# Tuning an antibody Fv against an allene oxide cyclase barrel-like protein

The target is an allene oxide cyclase barrel-like domain-containing protein from Actinomycetota, possibly just one domain of it. The site combines beta strands with nearby loops, one rich in glycine and threonine.

Target: MTITAARLNDGIDATTTASGLVAASGFSVNDFRGYKSGKVIVLDMFMARTGTDITQTSGNITDTQICTVPAGWRPTNGTINGPWDNGISEGGFVIGTDGICTLRTASSNIGGTAGTGTTTLRLHAAFIID

Starting Fv: VH: QITLKESGPTLVKPTQTLTLTCTVSGFSLTSHNVNWIRQPPGKALEWLGVIFIDGKALYNAAFMSRLTITKDNSKNQVVLTMNNMDPVDTATYYCARSGLLESIFYIDYWGQGTLVTVSS VL: DIQMTQSPSSLSASVGDRVTITCKASQDIYKFLAWYQQKPGKAPKLLIYDASNRHTGVPDRFSGSGYGTDFTFTISSLQPEDIATYFCQQNIDFSRTFGQGTKLEIK

Predicted structure:
Amino acid sequence: MTITAARLNDGIDATTTASGLVAASGFSVNDFRGYKSGKVIVLDMFMARTGTDITQTSGNITDTQICTVPAGWRPTNGTINGPWDNGISEGGFVIGTDGICTLRTASSNIGGTAGTGTTTLRLHAAFIID
Amino acid sequence: QITLKESGPTLVKPTQTLTLTCTVSGFSLTSHNVNWIRQPPGKALEWLGVIFIDGKALYNAAFMSRLTITKDNSKNQVVLTMNNMDPVDTATYYCARSGLLESIFYIDYWGQGTLVTVSS
Amino acid sequence: DIQMTQSPSSLSASVGDRVTITCKASQDIYKFLAWYQQKPGKAPKLLIYDASNRHTGVPDRFSGSGYGTDFTFTISSLQPEDIATYFCQQNIDFSRTFGQGTKLEIK
Repeated sequence: MTITAARLNDGIDATTTASGLVAASGFSVNDFRGYKSGKVIVLDMFMARTGTDITQTSGNITDTQICTVPAGWRPTNGTINGPWDNGISEGGFVIGTDGICTLRTASSNIGGTAGTGTTTLRLHAAFIID
Repeated sequence: QITLKESGPTLVKPTQTLTLTCTVSGFSLTSHNVNWIRQPPGKALEWLGVIFIDGKALYNAAFMSRLTITKDNSKNQVVLTMNNMDPVDTATYYCARSGLLESIFYIDYWGQGTLVTVSS
Repeated sequence: DIQMTQSPSSLSASVGDRVTITCKASQDIYKFLAWYQQKPGKAPKLLIYDASNRHTGVPDRFSGSGYGTDFTFTISSLQPEDIATYFCQQNIDFSRTFGQGTKLEIK
């Protein structure tokens, strides 16, 4: 394998995006940043819960689609999990190869417009692509 | 420098529709949310709604049947439309941004406001 | 909606005085409270967010404290330019309810 200036630049200079994140019903996008360096993708997704509260029972919530990541920024090798946090509650989400992000767990209810908690969720994922 | 400026009519008649435009500078509508807030004379501030960076809007339940908030990111403009105005809707109307990290719901920069009077 | 009750509704104090304003929420809002200053004829200006954090450029004579339902705003040494109405605001949900305000005057 030959090390070239182009290969070194791919490893150092990240390609970024801030566009193309699509919120599911009951959510809106507050902020989005994708970073791609070589084969590594990092996603930061700030989402607002604009629907009603999402109730948890013993850490479980109904699987809830929150957003879809734009093409080119998605897992290629299967479903990836990541954490989310809203300043009071926390849990896990998954992101599929179709880019669909789904909330799976919560340590307390996820507050919406009804106001049982904070309405902002931060989602983070990092993964390797083909 | 971050600025927001409200423009539109200062006098409307009852039952008419109010349209106000907020023109922003010093930040992008693709990076920060914009809120509409009003203050009736001598009364507390009332939050009307917010438009998010993705173009979706959320409204105060007390007003949601009469409100529409839209934006044009390329023109740096946010538009408030409020139907069926009544004299009790007389207020100073502000647009204001939010979007700091944990404080993204805190309103940090306000426009100077525009007084809208609703009378016959 | 979450009700925000401020006290007092008005206050007179002398330059150099310590001024204290309180704000009570009708339910637990944790730390999610802001304080605003509104000078006559002007838009509100954010002073304190998350109950105790000063916004950029706010003098250190302004401070806030509290958690849950009871919150306090303090001016440690009142200045002539501090004539204003001060508002609290809950920021835990999208109703974003404001207090009625406290009008501060200089003797």

Every structure and binding outcome here is computed, not measured. Numbering runs sequentially along each chain instead of following an antibody scheme.

At the start, heavy-chain CDR-H2 lies along target Ser28 to Asp31, while light-chain CDR-L3 meets the target loop around Gly115 to Thr119. Each mutant is built on and compared with the reference, meaning the best design so far.

## 1. Heavy-chain I53V + E102Y + F105L

With I53V + E102Y + F105L, the Fv is predicted to be a far poorer binder than the reference. In CDR-H2, Ile53 rests against target Val29, Asn30 and Asp31. In CDR-H3, Glu102 grazes target Arg122 and Phe105 meets target Thr120. The mutant cannot be placed reliably. Smaller side chains at 53 and 105 may cost packing, but no swap is isolated.

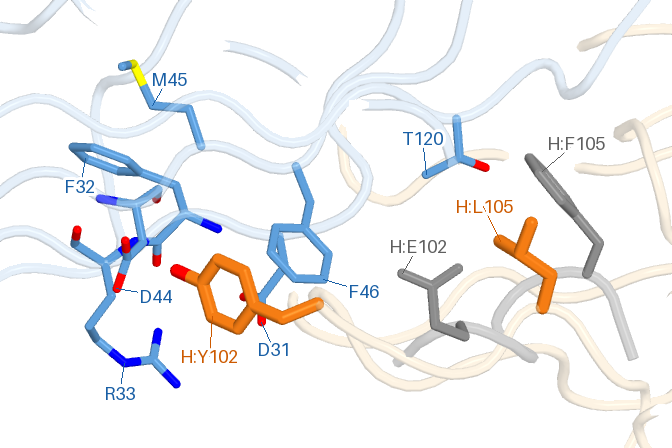
Heavy-chain F105L + E102Y laid onto the reference pose near target Asp31, Phe46 and Thr120, with old side chains gray, new ones orange and target residues blue. Throughout, dashed lines are the polar contacts of just the one model drawn; the text counts only contacts that most of the models share.

## 2. Light-chain R96L

The predicted outcome for R96L, relative to the reference, is a large loss. Arg96 in CDR-L3 has no consistent target contact, yet the mutant has no dependable pose. The contacts do not explain this.

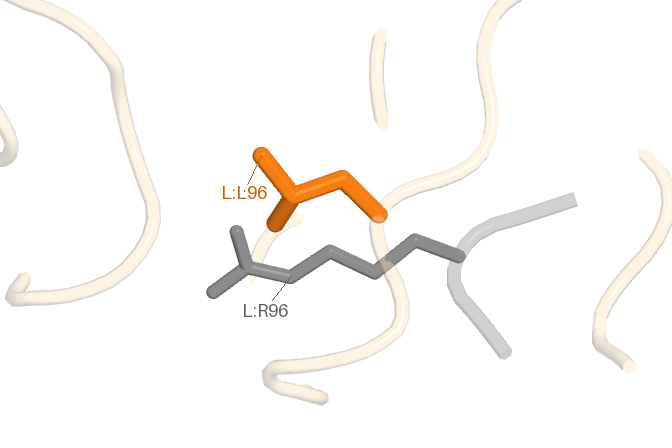
Light-chain R96L, with no target residue close enough to draw.

## 3. Heavy-chain E102G + light-chain S95R + R96L

The computed effect of E102G + S95R + R96L on binding is favorable. Where Ser95 in CDR-L3 has no lasting contact, Arg95 hydrogen-bonds to the backbone of target Gly112, Thr113, Gly115 and Gly117 and lies against Thr119. A glycine-rich loop tends to expose backbone carbonyls, which plausibly suit arginine's long reach and multiple donors. Heavy-chain Gly102 gives up the brush with target Arg122, and light-chain Leu96 makes no consistent contact.

The pose also shifts. Heavy-chain Leu58 and Ala61 reach target Thr119 and Ala114 respectively, and light-chain Asp93 reaches target Thr118. Heavy-chain Phe52 leaves target Thr50, while light-chain Tyr30 and Phe32 stop packing against target Ile88. Credit cannot be divided here, and all three swaps carry forward as the new reference.

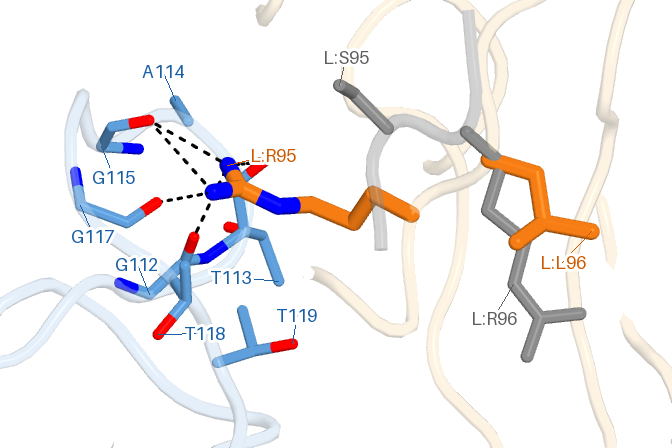
Light-chain S95R + R96L near target Gly112, Thr113, Gly115 and Gly117, with the old binder laid onto the new pose.

## 4. Light-chain F94K

The Fv bearing F94K is expected to engage the target far less tightly than the reference does. Phe94 in CDR-L3 sits among target Asn30, Phe46, Ala48, Thr119 and Thr120, bridging strands and loop. The mutant finds no convincing placement, probably because a flexible, charged lysine cannot replace the ring's broad nonpolar face.

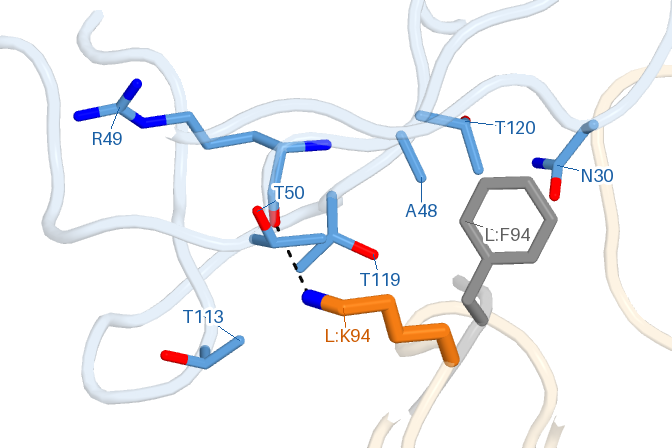
Light-chain F94K near target Asn30, Ala48, Thr119 and Thr120.

## 5. Heavy-chain I53V + D54I + F105I

Here the swaps are I53V + D54I + F105I, and modelled binding is greatly diminished. Asp54 in CDR-H2 hydrogen-bonds to target Ser28 and the Val29 backbone, which an isoleucine side chain cannot do. Heavy-chain Ile53 touches target Val29 and Asn30, and heavy-chain Phe105 now meets target Phe46. No reliable complex emerges, and any of the swaps could contribute.

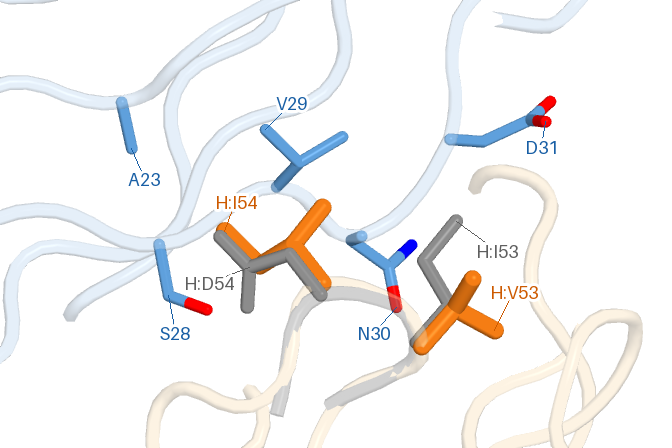
Heavy-chain D54I + I53V laid onto the reference pose near target Ser28, Val29 and Asn30.

## 6. Heavy-chain L58Q + light-chain I92L + F94Y

With L58Q + I92L + F94Y, the Fv is predicted to be a much poorer binder. Leu58 in CDR-H2 lies against target Thr50, Thr113 and Thr119. In CDR-L3, Ile92 touches target Thr118 and Phe94 bridges strands and loop. The mutant's pose is uncertain. Added polar groups at 58 and 94 may disturb packing, though the effects cannot be separated.

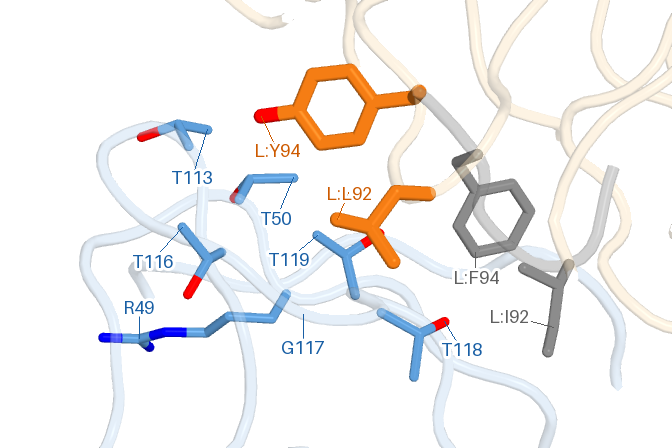
Light-chain F94Y + I92L near target Thr50, Thr113, Thr118 and Thr119.

## 7. Heavy-chain L101M

The computed binding outcome for L101M is a wash. Leu101 in CDR-H3 has no regular partner, whereas methionine reaches target Asp31 and Arg33. A nonpolar chain may gain little against these charged residues. The swap is not kept.

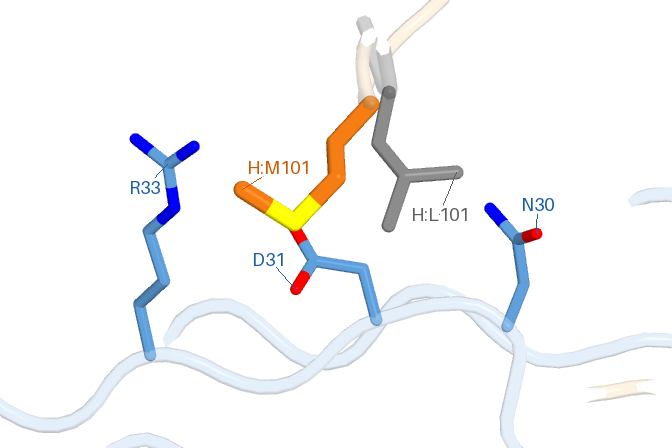
Heavy-chain L101M near target Asn30, Asp31 and Arg33.

## 8. Light-chain R95S

The predicted effect of R95S on binding is strongly detrimental. This reversion removes the side chain that bonds to the target's glycine-rich loop, and no trustworthy pose remains. It isolates Arg95 as necessary in this background, without showing whether heavy-chain Gly102 or light-chain Leu96 adds anything.

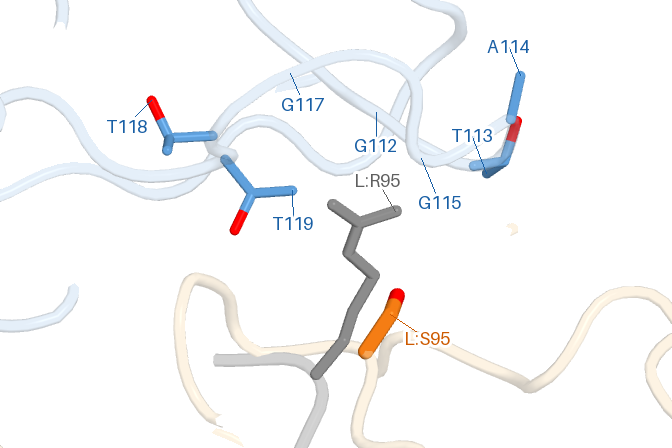
Light-chain R95S near target Gly112, Thr113, Gly115 and Gly117.

## 9. Heavy-chain N33Y + light-chain Y30K + R95H

The Fv bearing N33Y + Y30K + R95H is expected to hold the target much less tightly. Each swap replaces a hydrogen-bonding residue: Asn33 in CDR-H1 pairs with target Asn30, Tyr30 in CDR-L1 with the target Gly87 backbone, and light-chain Arg95 with the glycine-rich loop. The mutant has no clear placement. Histidine may be too short to span that loop, but the other swaps could matter too.

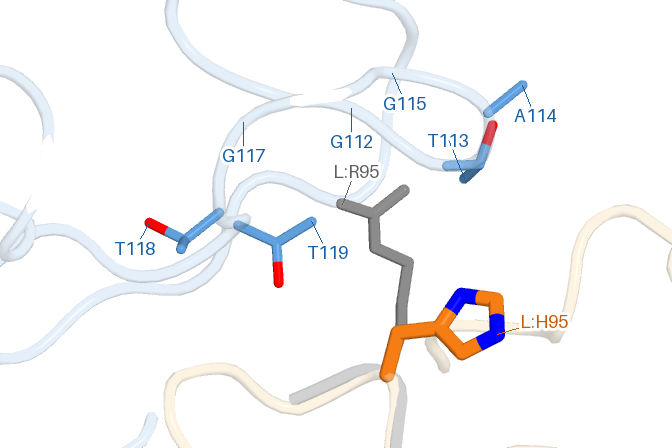
Light-chain R95H laid onto the reference pose near target Gly112, Gly115 and Gly117.

## 10. Heavy-chain D54V

Here the swap is D54V, and computed binding is sharply diminished. Asp54 both touches and hydrogen-bonds to target Ser28 and Val29, while the valine mutant yields no dependable complex. Valine is similar in size but branched and nonpolar, suggesting that this strand needs a polar partner.

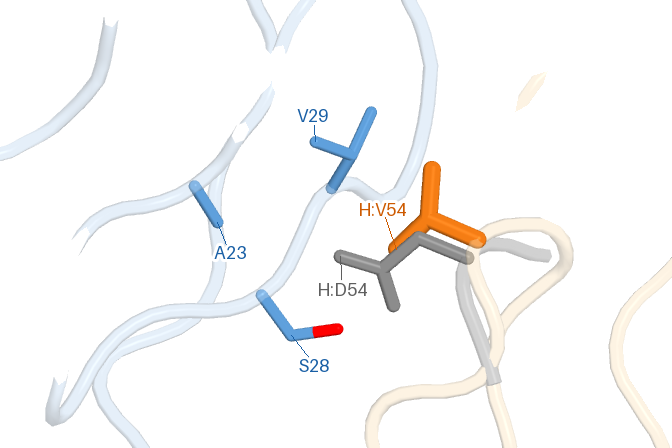
Heavy-chain D54V laid onto the reference pose near target Ala23, Ser28 and Val29.

## 11. Light-chain R95Q

With R95Q, the Fv is predicted to be a far poorer binder. Glutamine can donate hydrogen bonds, yet the mutant cannot be positioned with confidence. Spanning the target backbone from Gly112 to Gly117 seems to take arginine's length and charged guanidinium group.

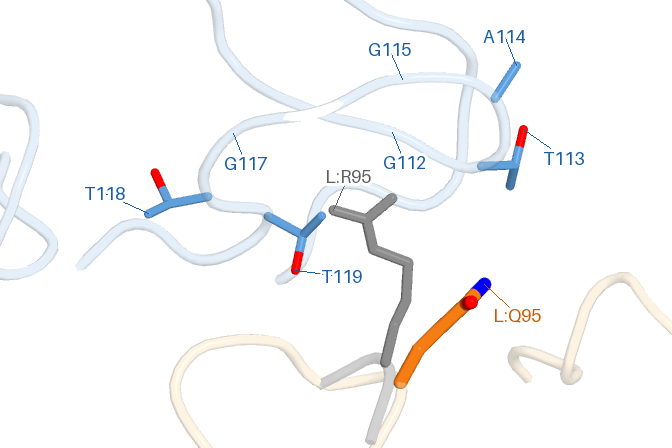
Light-chain R95Q near target Gly112, Thr113, Gly117 and Thr119.

## 12. Heavy-chain G102Q + light-chain I92H + D93Q

The modelled outcome for G102Q + I92H + D93Q is a large loss. In CDR-L3, Asp93 touches target Thr118 and hydrogen-bonds to the side chain and backbone of target Thr119, whereas Gln93 bonds to the target Gly115 backbone. Light-chain His92 trades isoleucine's contact with target Thr118 for packing and a backbone bond at Gly117. Heavy-chain Gln102 adds only a brush with target Arg122.

The pose moves, restoring contacts such as light-chain Tyr30 with target Ile88 and losing others such as heavy-chain Leu58 with target Thr119. The new bonds may not repay the lost hold on Thr119, though no single swap can be blamed.

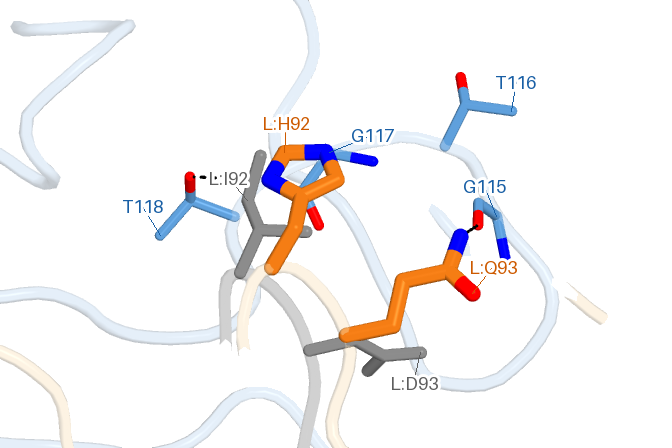
Light-chain D93Q + I92H near target Gly115 to Thr118, with the old binder laid onto the new pose.

## 13. Heavy-chain D54T + L101I + light-chain Q27M

The computed effect of D54T + L101I + Q27M is strongly detrimental. Heavy-chain Asp54 bonds to target Ser28 and Val29, heavy-chain Leu101 lacks a steady partner, and Gln27 in CDR-L1 only skims target Ile88 and Thr116. The mutant's pose is unresolved. Losing the carboxylate is a plausible cause, consistent with D54V, but it is not isolated here.

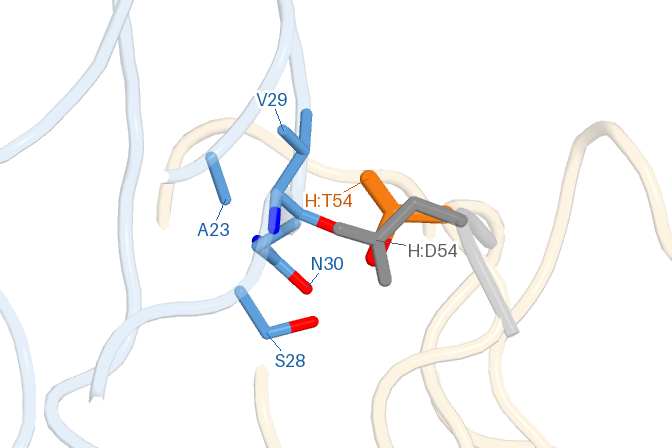
Heavy-chain D54T laid onto the reference pose near target Ser28, Val29 and Asn30.

## 14. Light-chain F94P

The Fv bearing F94P is expected to engage the target far less tightly. Proline removes the aromatic ring that meets target Phe46, Ala48 and their neighbors, and no convincing pose results. It may also distort the CDR-L3 backbone.

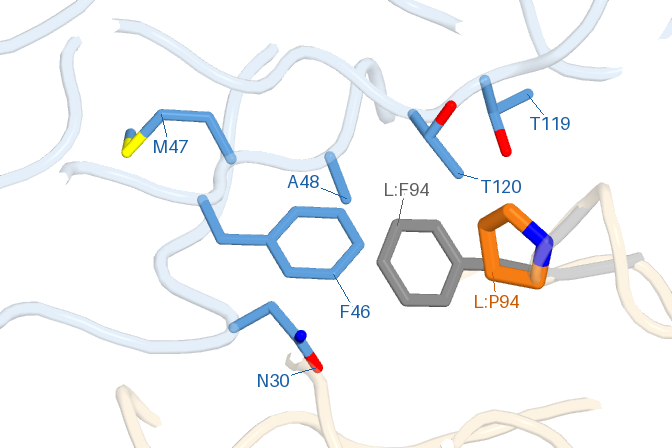
Light-chain F94P laid onto the reference pose near target Phe46, Ala48 and Thr119.

## 15. Heavy-chain I104S

Here the swap is I104S, and predicted binding is enhanced. Neither the reference's Ile104 nor the new serine touches the target consistently, so the contacts at this CDR-H3 position do not explain the gain. This mutant becomes the reference.

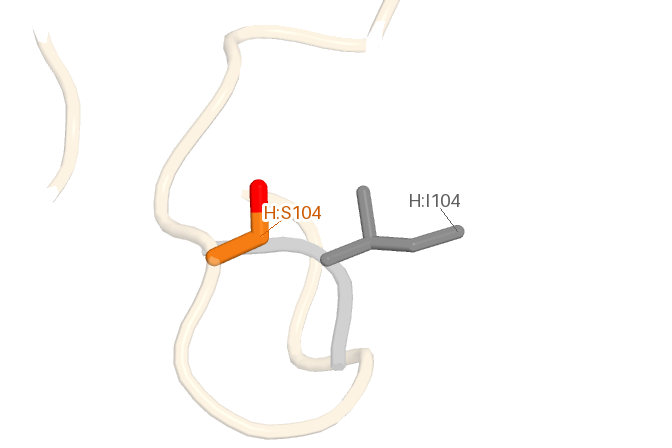
Heavy-chain I104S, with no target residue close enough to draw.

## 16. Light-chain F94A

With F94A, the Fv is predicted to be a much poorer binder than the reference. A methyl group is unlikely to fill the space among target Asn30, Phe46, Ala48, Thr119 and Thr120, and the mutant has no reliable placement. Together with lysine and proline, alanine points to a need for the ring's nonpolar bulk.

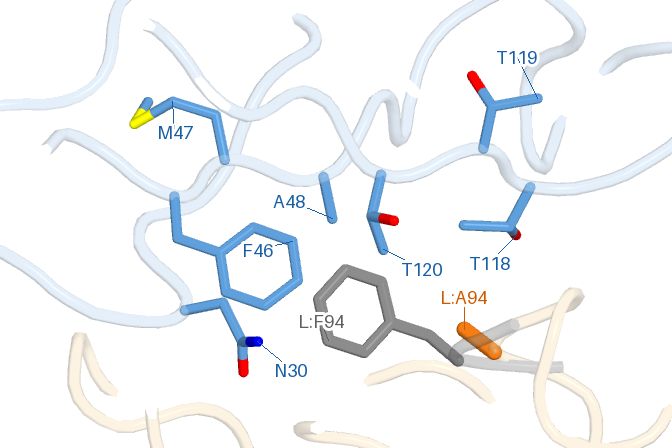
Light-chain F94A near target Asn30, Phe46, Ala48 and Thr119.

## The final design and what the target wants

The best design is mutant 15, carrying heavy-chain E102G + I104S and light-chain S95R + R96L. It is predicted to bind far better than the start, although its modelled interface is only moderately confident.

Final Fv: VH: QITLKESGPTLVKPTQTLTLTCTVSGFSLTSHNVNWIRQPPGKALEWLGVIFIDGKALYNAAFMSRLTITKDNSKNQVVLTMNNMDPVDTATYYCARSGLLGSSFYIDYWGQGTLVTVSS VL: DIQMTQSPSSLSASVGDRVTITCKASQDIYKFLAWYQQKPGKAPKLLIYDASNRHTGVPDRFSGSGYGTDFTFTISSLQPEDIATYFCQQNIDFRLTFGQGTKLEIK

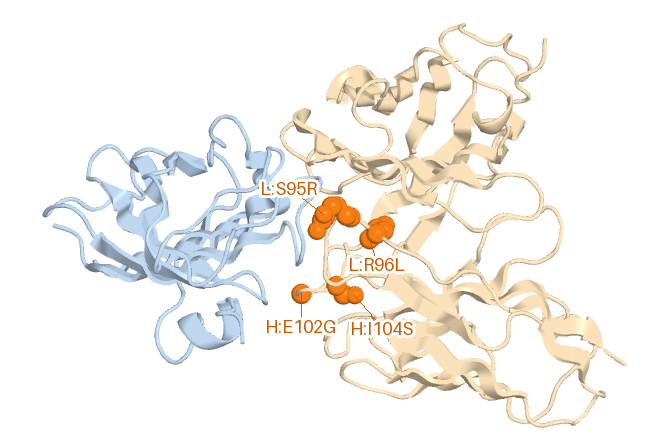
The whole final complex, with the target pale blue, the binder pale orange and side chains that differ from the start as orange spheres.

The predictions favor a binder that holds the target's strands and glycine-rich loop together. The clearest preferences are light-chain Arg95 for the loop backbone, light-chain Phe94 for the patch around target Phe46 and Ala48, and heavy-chain Asp54 for hydrogen bonds to target Ser28 and Val29.

Polar light-chain Asp93 and nonpolar heavy-chain Ile53, Leu58 and Phe105 also look worth keeping, though they change only in combined swaps. Serine is favored over isoleucine at heavy-chain 104, for reasons that remain unclear.

The predictions argue against shorter side chains at light-chain 95, non-aromatic ones at light-chain 94, beta-branched ones at heavy-chain 54, and light-chain Leu96 without Arg95 beside it.